# Editing a minibinder against phosphoglycerate mutase

The target is phosphoglycerate mutase from Pseudomonadota.

Target sequence: MDSPLTSEGITQAQTLARRLSEMRFDLLVSSDLGRASATAAYIATETKLPVLLDARLRERNYGIFQGLTRPEAQAKFPEAYRRYSDEDVNFAIPGGESTQAAFERSLGCLEELAAQRAGQRILVVTHGGVLDGLYRHTTGLPHVGSRVFTMVNGSINGFSYECGVWRLDFWADVAHLDGKPLDDV

Starting binder sequence: QIPPDRPPPPGVMEVFLLQFNAEFFDENGALITDLEEILRLLREGRYELYYDDDDDDFSRRYRR

Co-folded model of the target and the binder:
């Protein structure tokens, strides 16, 4: 194993799952990408929630940049990287998606759920780009440009939808961590 | 603050999104997606936390 697991990460995952099991949820919906579905499987087992997978909750497909660092992408694909750096919400990286397309599909998934599940609380396992997009959407920020809000690892983030309107209810809640967000490993 | 632990009001859907992901690998370094195998790895403490951050575009190495 070239990326060993840590005991601190395990404890935080268990603490998160215990906190979630003390909350009221009706359904878990997850990205079908392995890391999200693995997380969803663990949480579903601990909370006894039913699970649906939906590919629309995947992270943005970065096409030819997938798996590269920024310097590597810039060196290997300089013209595509220049276009990507222009922060054009409609630019689709070759083999991938634009910011606009990725957001539209994730929002479409969530609004489809809303049409079917008013009165319910849904637990969603997804990726940072989806959280970023919904945050920007609910707070009126552009879907391009530097992130002026923090994304907190290990956090729970709450939104609601009613009559065509999304609201941000709370952001970056880490009470299960005693206020200490998860560290990168 | 998290809302009180009550059902959402009529006509409202609430969603709680997690900023948390884990990857699971076998002894050969292959990614595991099977639920029973993942549960075994969790009990054995063998998983890697995967975080999104400001540099979360495409720059993630094939594994962290």
């Amino acid at each position: 194993m070239d990326s060993p697991l840590t005991s601190e990460g395990i404890t935080q995952a268990q603490t998160l799952a215990r906190r979630l099991s003390e909350m009221r949820f009706d359904l878990l919906v997850s990205s079908d990408l392995g890391r999200a579905s693995a997380t969803a499987a663990y949480i579903a087992t601990e909370t006894k929630l039913p699970v649906l997978l939906d590919a629309r909750l995947r992270e943005r497909n970065y096409g030819i940049f997938q798996g590269l660092t920024r310097p590597e992408a810039q060196a290997k694909f300089p013209e595509a990287y220049r276009r990507y750096s222009d922060e054009d919400v409609n630019f689709a990286i070759p083999g991938g998606e634009s910011t606009q397309a990725a957001f539209e599909r994730s929002l479409g998934c969530l609004e489809e759920l809303a049409a079917q599940r008013a009165g319910q609380r849904i637990l969603v396992v997804t990726h940072g780009g989806v959280l970023d997009g919904l945050y920007r959407h609910t707070t009126g920020l552009p879907h391009v440009g530097s992130r002026v809000f923090t994304m907190v690892n290990g956090s729970i983030n709450g939104f609601s939808y009613e009559c065509g309107v999304w609201r941000l209810d709370f952001w970056a809640d880490v009470a299960h961590l005693d206020g200490k967000p998860l560290d990168d490993v | 603050q998290i809302p009180p632990d009550r059902p959402p009001p009529p006509g409202v859907m609430e969603v709680f999104l997690l900023q948390f992901n884990a990857e699971f690998f076998d002894e050969n370094g292959a990614l595991i997606t099977d639920l029973e195998e993942i549960l075994r790895l969790l009990r054995e403490g063998r998983y890697e936390l995967y975080y999104d951050d400001d540099d979360d575009d495409f720059s993630r190495r094939y594994r962290r």

All structures and binding outcomes here are computed predictions, with no affinity measurements behind them.

## Step 1: A22L

The binder's Ala22, in its second strand, hydrogen-bonds through its backbone to target Thr39. With A22L, the design is predicted to bind more tightly and becomes the parent. Leu22 keeps that bond, adds a backbone bond to target Arg35 and packs against target Ala13, Ala38, Thr39 and Tyr42. Leucine probably fills a largely nonpolar space that alanine cannot reach.

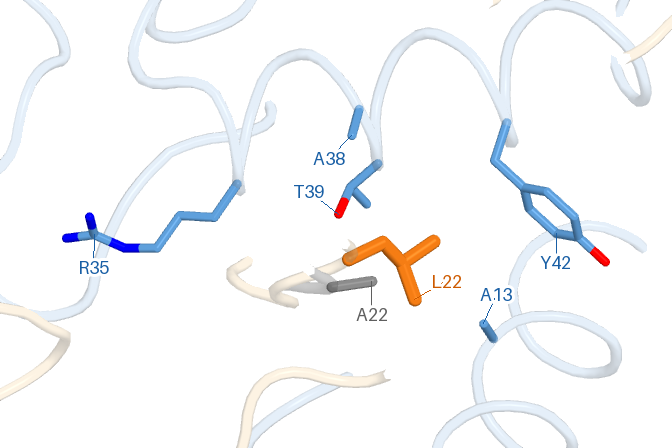
A22L beside target Ala13, Ala38, Thr39 and Tyr42, with the old side chain gray, the new one orange and target residues blue. Throughout, dashed lines are the polar contacts of just the one model drawn; some don't hold up in repeat predictions, and the text doesn't count them.

## Step 2: F16H/S59N

Binder Phe16, in the first strand, lies against target Met23, Phe25, Arg121, Ile156 and Phe170, while loop residue Ser59 grazes target Gly67. Predicted binding is essentially unchanged, and the parent stays. His16 retains this packing apart from Met23, and Asn59 hydrogen-bonds to target Arg35. Histidine's ring may be an adequate substitute here.

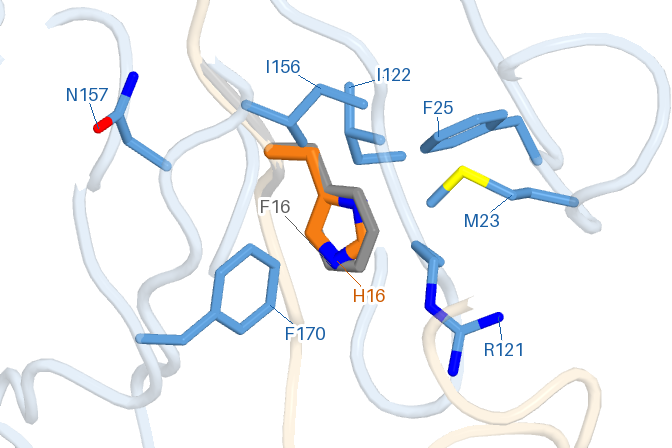
F16H among target Met23, Phe25, Arg121, Ile156 and Phe170.

## Step 3: V12R/Y62I

In the binder's loops, Val12 rests on target Glu162 and Tyr62 brushes target Glu59. Predicted affinity stays level, so neither edit is kept. Arg12 forms a salt bridge with Glu162, and Ile62 has no lasting contact. If the bridge is exposed, competition from water could limit its value.

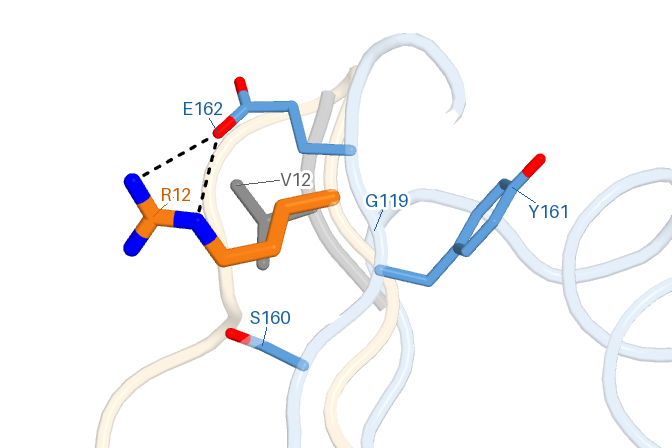
V12R near target Ser160 and Glu162.

## Step 4: S59G

The binder's Ser59 makes only glancing contact with target Gly67. S59G leaves predicted binding about the same and is dropped. Gly59 merely skims target Tyr62, Gln66 and Gly67, suggesting that the serine side chain contributes little.

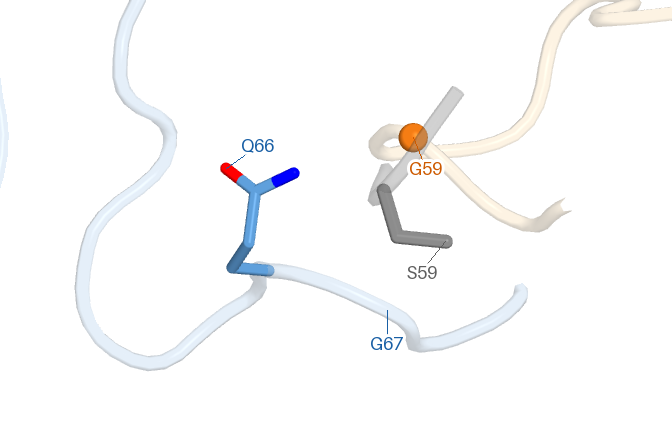
S59G beside target Gln66 and Gly67.

## Step 5: F16G/R61M

Binder Phe16 packs among target Phe25, Ile156 and Phe170, whereas loop residue Arg61 has no steady partner. The double edit is predicted to diminish binding and is discarded. Gly16 preserves the backbone bonds to target Ile122 and Val124 but loses all side-chain packing, and Met61 hardly reaches the target. The emptied hydrophobic site is the likelier cause, although the edits are not separated.

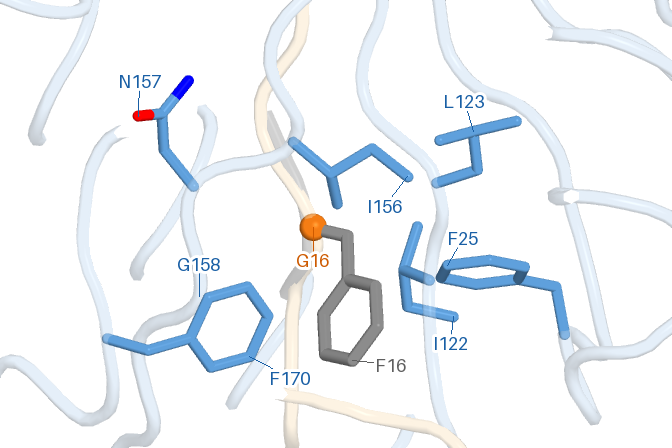
F16G near target Phe25, Ile156 and Phe170.

## Step 6: L42F

Leu42, on the binder's helix, touches target Ala41, Tyr42 and Thr45. The modelled interface deteriorates with L42F, and leucine stays. Phe42 packs only against the target's Tyr42, which loses contact with binder Leu22 and Leu49. The rigid ring probably disrupts a cluster that leucine fits well.

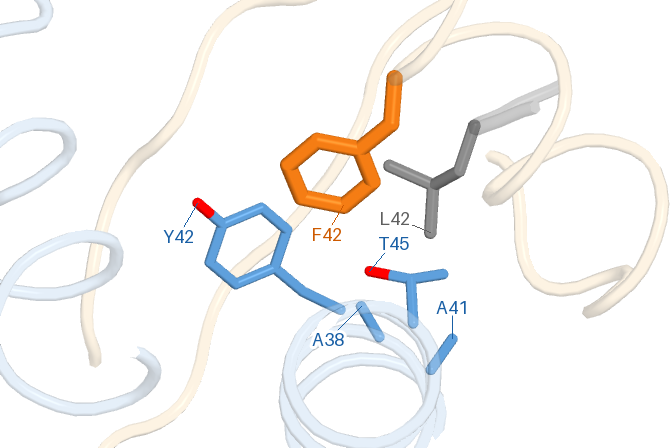
L42F facing target Ala41, Tyr42 and Thr45.

## Step 7: L18F/L39D

The binder's strand residue Leu18 contacts target Leu16, Ile43 and Val125, and its helix residue Leu39 contacts target Ala41. Predicted binding is weaker, so the parent is retained. Phe18 trades Ile43 for target Leu20, Thr39 and Leu123, while Asp39 loses Ala41. Either crowding by the ring or a charge replacing nonpolar packing could be responsible.

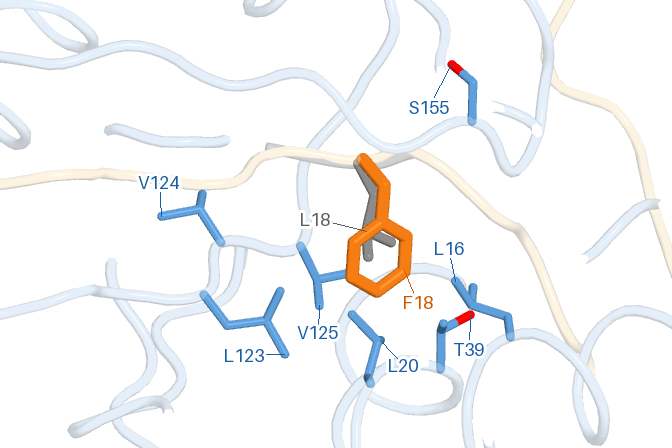
L18F among target Leu16, Leu20, Leu123 and Val125.

## Step 8: F20Y/E23Y

Binder Phe20, in a loop, packs against target Gly9, Gln12, Ala13, Thr39 and Gly154; Glu23, in the second strand, has no stable contact. Together, the edits are predicted to boost binding, and both are carried forward. Tyr20 hydrogen-bonds to the backbone of Gly9 and reaches target Asn153, while Tyr23 lies against target Arg35. A satisfied hydroxyl and an aromatic ring against arginine are both plausible contributors.

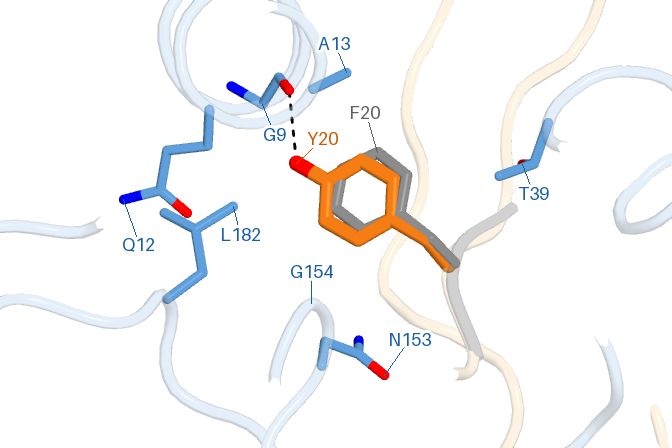
F20Y near target Gly9, Ala13, Asn153 and Gly154.

## Step 9: M13P/L17M

In the binder's first strand, Met13 touches target Leu113, Ala114, Arg117, Ile122 and Trp166, and Leu17 touches target Val124, Thr126, Leu131 and Phe159. Predicted affinity barely moves, and the pair is set aside. Pro13 packs only on Ala114, whereas Met17 exchanges Thr126 for target Leu110 and Val130. A loss at one position may offset a gain at the other.

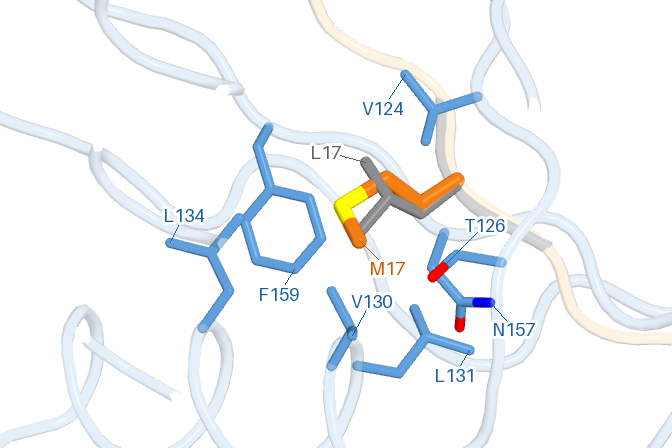
L17M among target Val124, Val130, Leu131 and Phe159.

## Step 10: L22M/Y51N

Binder Leu22 sits against target Ala13, Ala38, Thr39 and Tyr42. Binder Tyr51, in the third strand, packs on target Gly9 and Leu182 and hydrogen-bonds to Asn153 and, through its backbone, Thr6. This variant is predicted to bind far more weakly and is rejected. Met22 reproduces leucine's contacts, but Asn51 only grazes Gly9, and binder Tyr20 loses packing on Gly9 and Asn153. Removing Tyr51 therefore seems the main cost, though it is not tested alone.

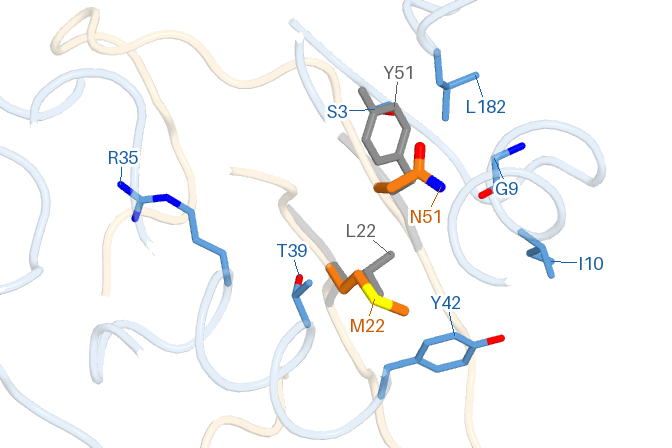
L22M/Y51N with target Gly9, Thr39, Tyr42 and Leu182.

## Step 11: I2Y

Near the binder's N-terminus, Ile2 contacts target Phe170 and Asp173. I2Y makes no appreciable difference to predicted binding and is not adopted. Tyr2 keeps only Phe170, and neighbouring binder residues swap contacts, as might happen in a flexible tail.

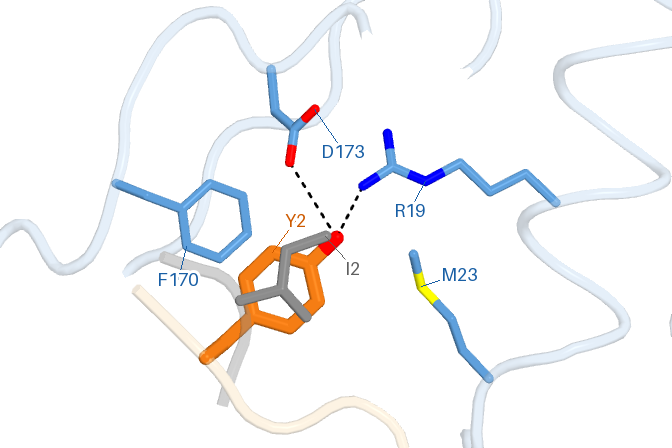
I2Y near target Phe170 and Asp173.

## Step 12: L17M/I38M

Binder Leu17 packs against target Val124, Thr126, Leu131 and Phe159, and helix residue Ile38 against target Ala38 and Ala41. Predicted affinity is higher, making this the new parent. Both methionines keep those partners, with Met17 adding target Leu110 and Leu134 and Met38 adding target Ser37. Their long, flexible side chains may fill these sites more fully, but their separate shares are unknown.

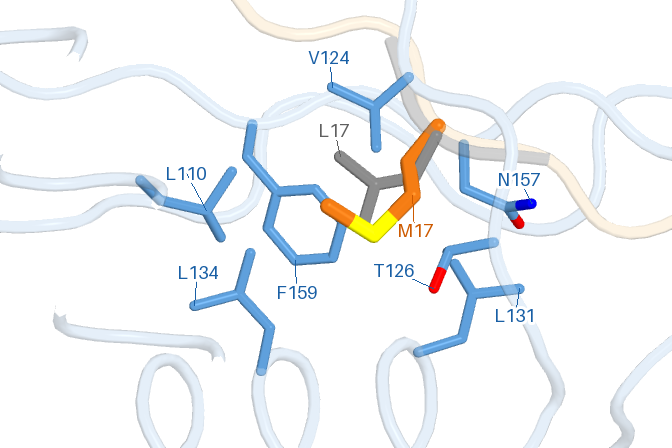
L17M among target Leu110, Leu131, Leu134 and Phe159.

## Step 13: Y23R/M38I

The binder's Tyr23 rests on target Arg35, and its Met38 spans target Ser37, Ala38 and Ala41. Predicted affinity is lower, so both parent residues remain. Arg23 loses the contact with Arg35, perhaps through charge repulsion, and Ile38 gives up Ser37. Either loss could explain the result.

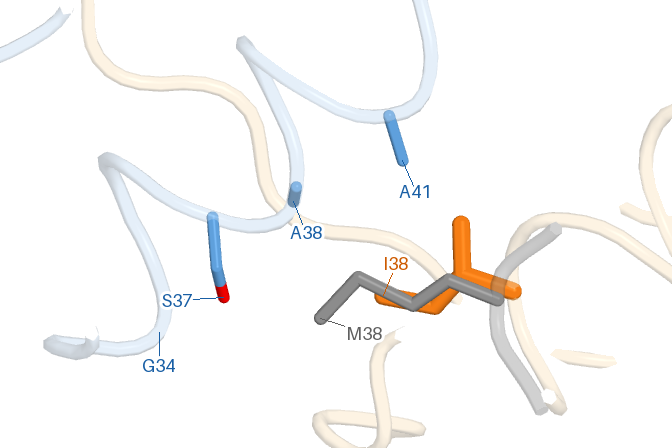
M38I beside target Ser37, Ala38 and Ala41.

## Step 14: V12I/F16L

Binder Val12 touches target Glu162, and binder Phe16 occupies the site lined by target Met23, Phe25, Ile156 and Phe170. The modelled interface is comparable to the parent's, and neither edit is retained. Ile12 matches valine's contacts and Leu16 loses only Met23, so both appear to be conservative replacements.

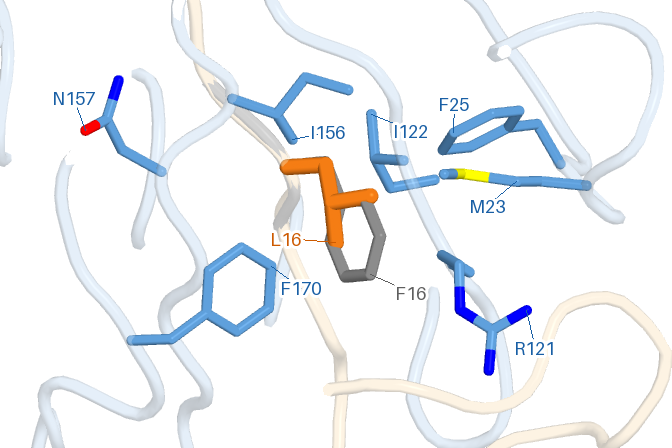
F16L, from the double edit, near target Met23, Phe25, Ile156 and Phe170.

## Step 15: F16L

Binder Phe16, which packs on target Met23, Phe25, Arg121, Ile156 and Phe170, is now edited alone. Predicted binding holds steady, and the parent stands. Leu16 again keeps every partner except Met23. Alongside the histidine and glycine variants, this suggests that the site needs bulk but not necessarily a ring.

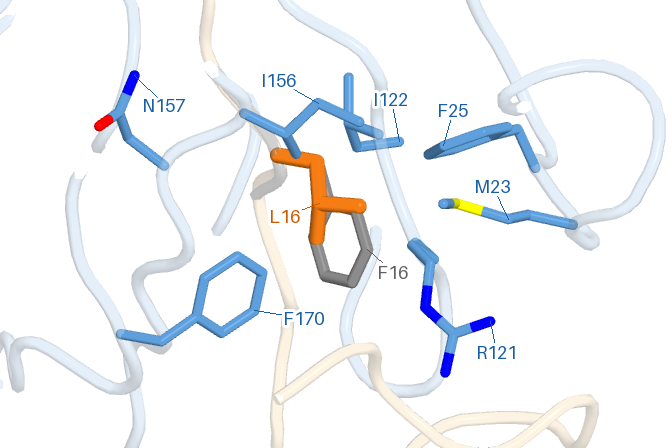
F16L alone among target Phe25, Arg121, Ile156 and Phe170.

## Step 16: Q1S/M13F

Binder Gln1 brushes target Phe170, while binder Met13 lies against target Leu113, Ala114, Arg117 and Ile122. The design is predicted to bind about as tightly as the parent, which is kept. Ser1 makes no steady contact, and Phe13 adds packing on target Tyr161 and Trp166. The extra contacts do not explain the unchanged outcome.

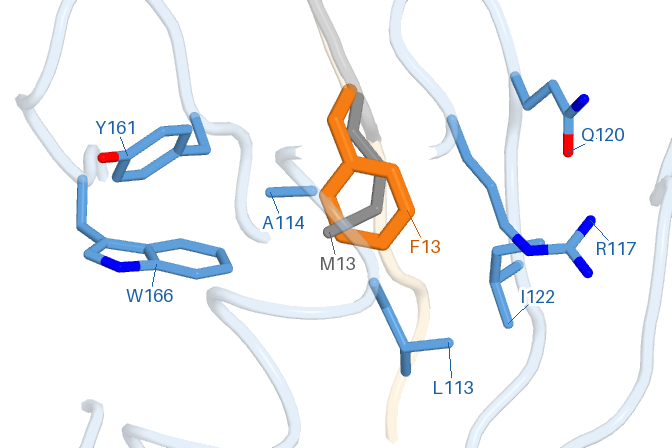
M13F among target Leu113, Ile122, Tyr161 and Trp166.

## The best design

The best design comes from step 12 and carries L17M/F20Y/A22L/E23Y/I38M. It is predicted to bind far more tightly than the starting binder, and its interface is modelled with confidence.

Final binder sequence: QIPPDRPPPPGVMEVFMLQYNLYFFDENGALITDLEEMLRLLREGRYELYYDDDDDDFSRRYRR

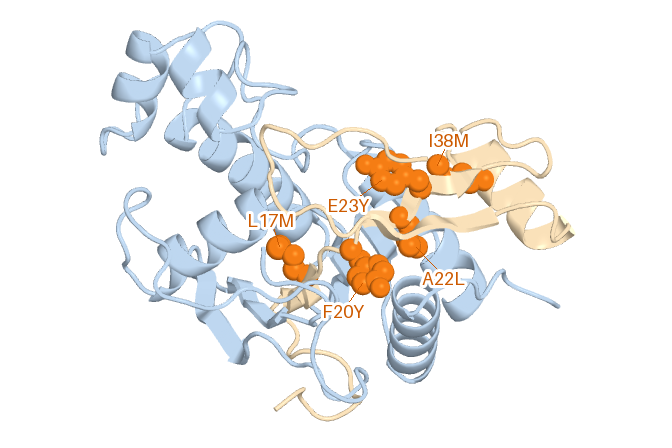
The final complex, with the target pale blue, the binder pale orange and side chains that differ from the start as orange spheres.

## What this target wants from a binder

The predictions favor a binder whose first strand pairs through backbone hydrogen bonds with target Ile122, Val124, Asn157 and Phe159. Along that strand, they favor a sizeable side chain at binder position 16, methionine at 17 (in combination with Met38) and leucine at 18.

Against the target helix running from Arg35 to Thr45, the favored binder residues are Leu22, Tyr23, Met38, Leu39 and Leu42, with Leu22 the only gain shown by a single edit. Binder Tyr20 and Tyr51 supply both rings and hydrogen bonds around target Gly9 and Asn153. Binder positions 1, 2, 12, 13, 59 and 62 appear tolerant of the edits tried.

The predictions argue against phenylalanine at binder position 42. From paired edits, they also caution against glycine at 16, phenylalanine at 18, aspartate at 39, arginine at 23 opposite target Arg35 and, above all, replacing Tyr51 with a small polar residue.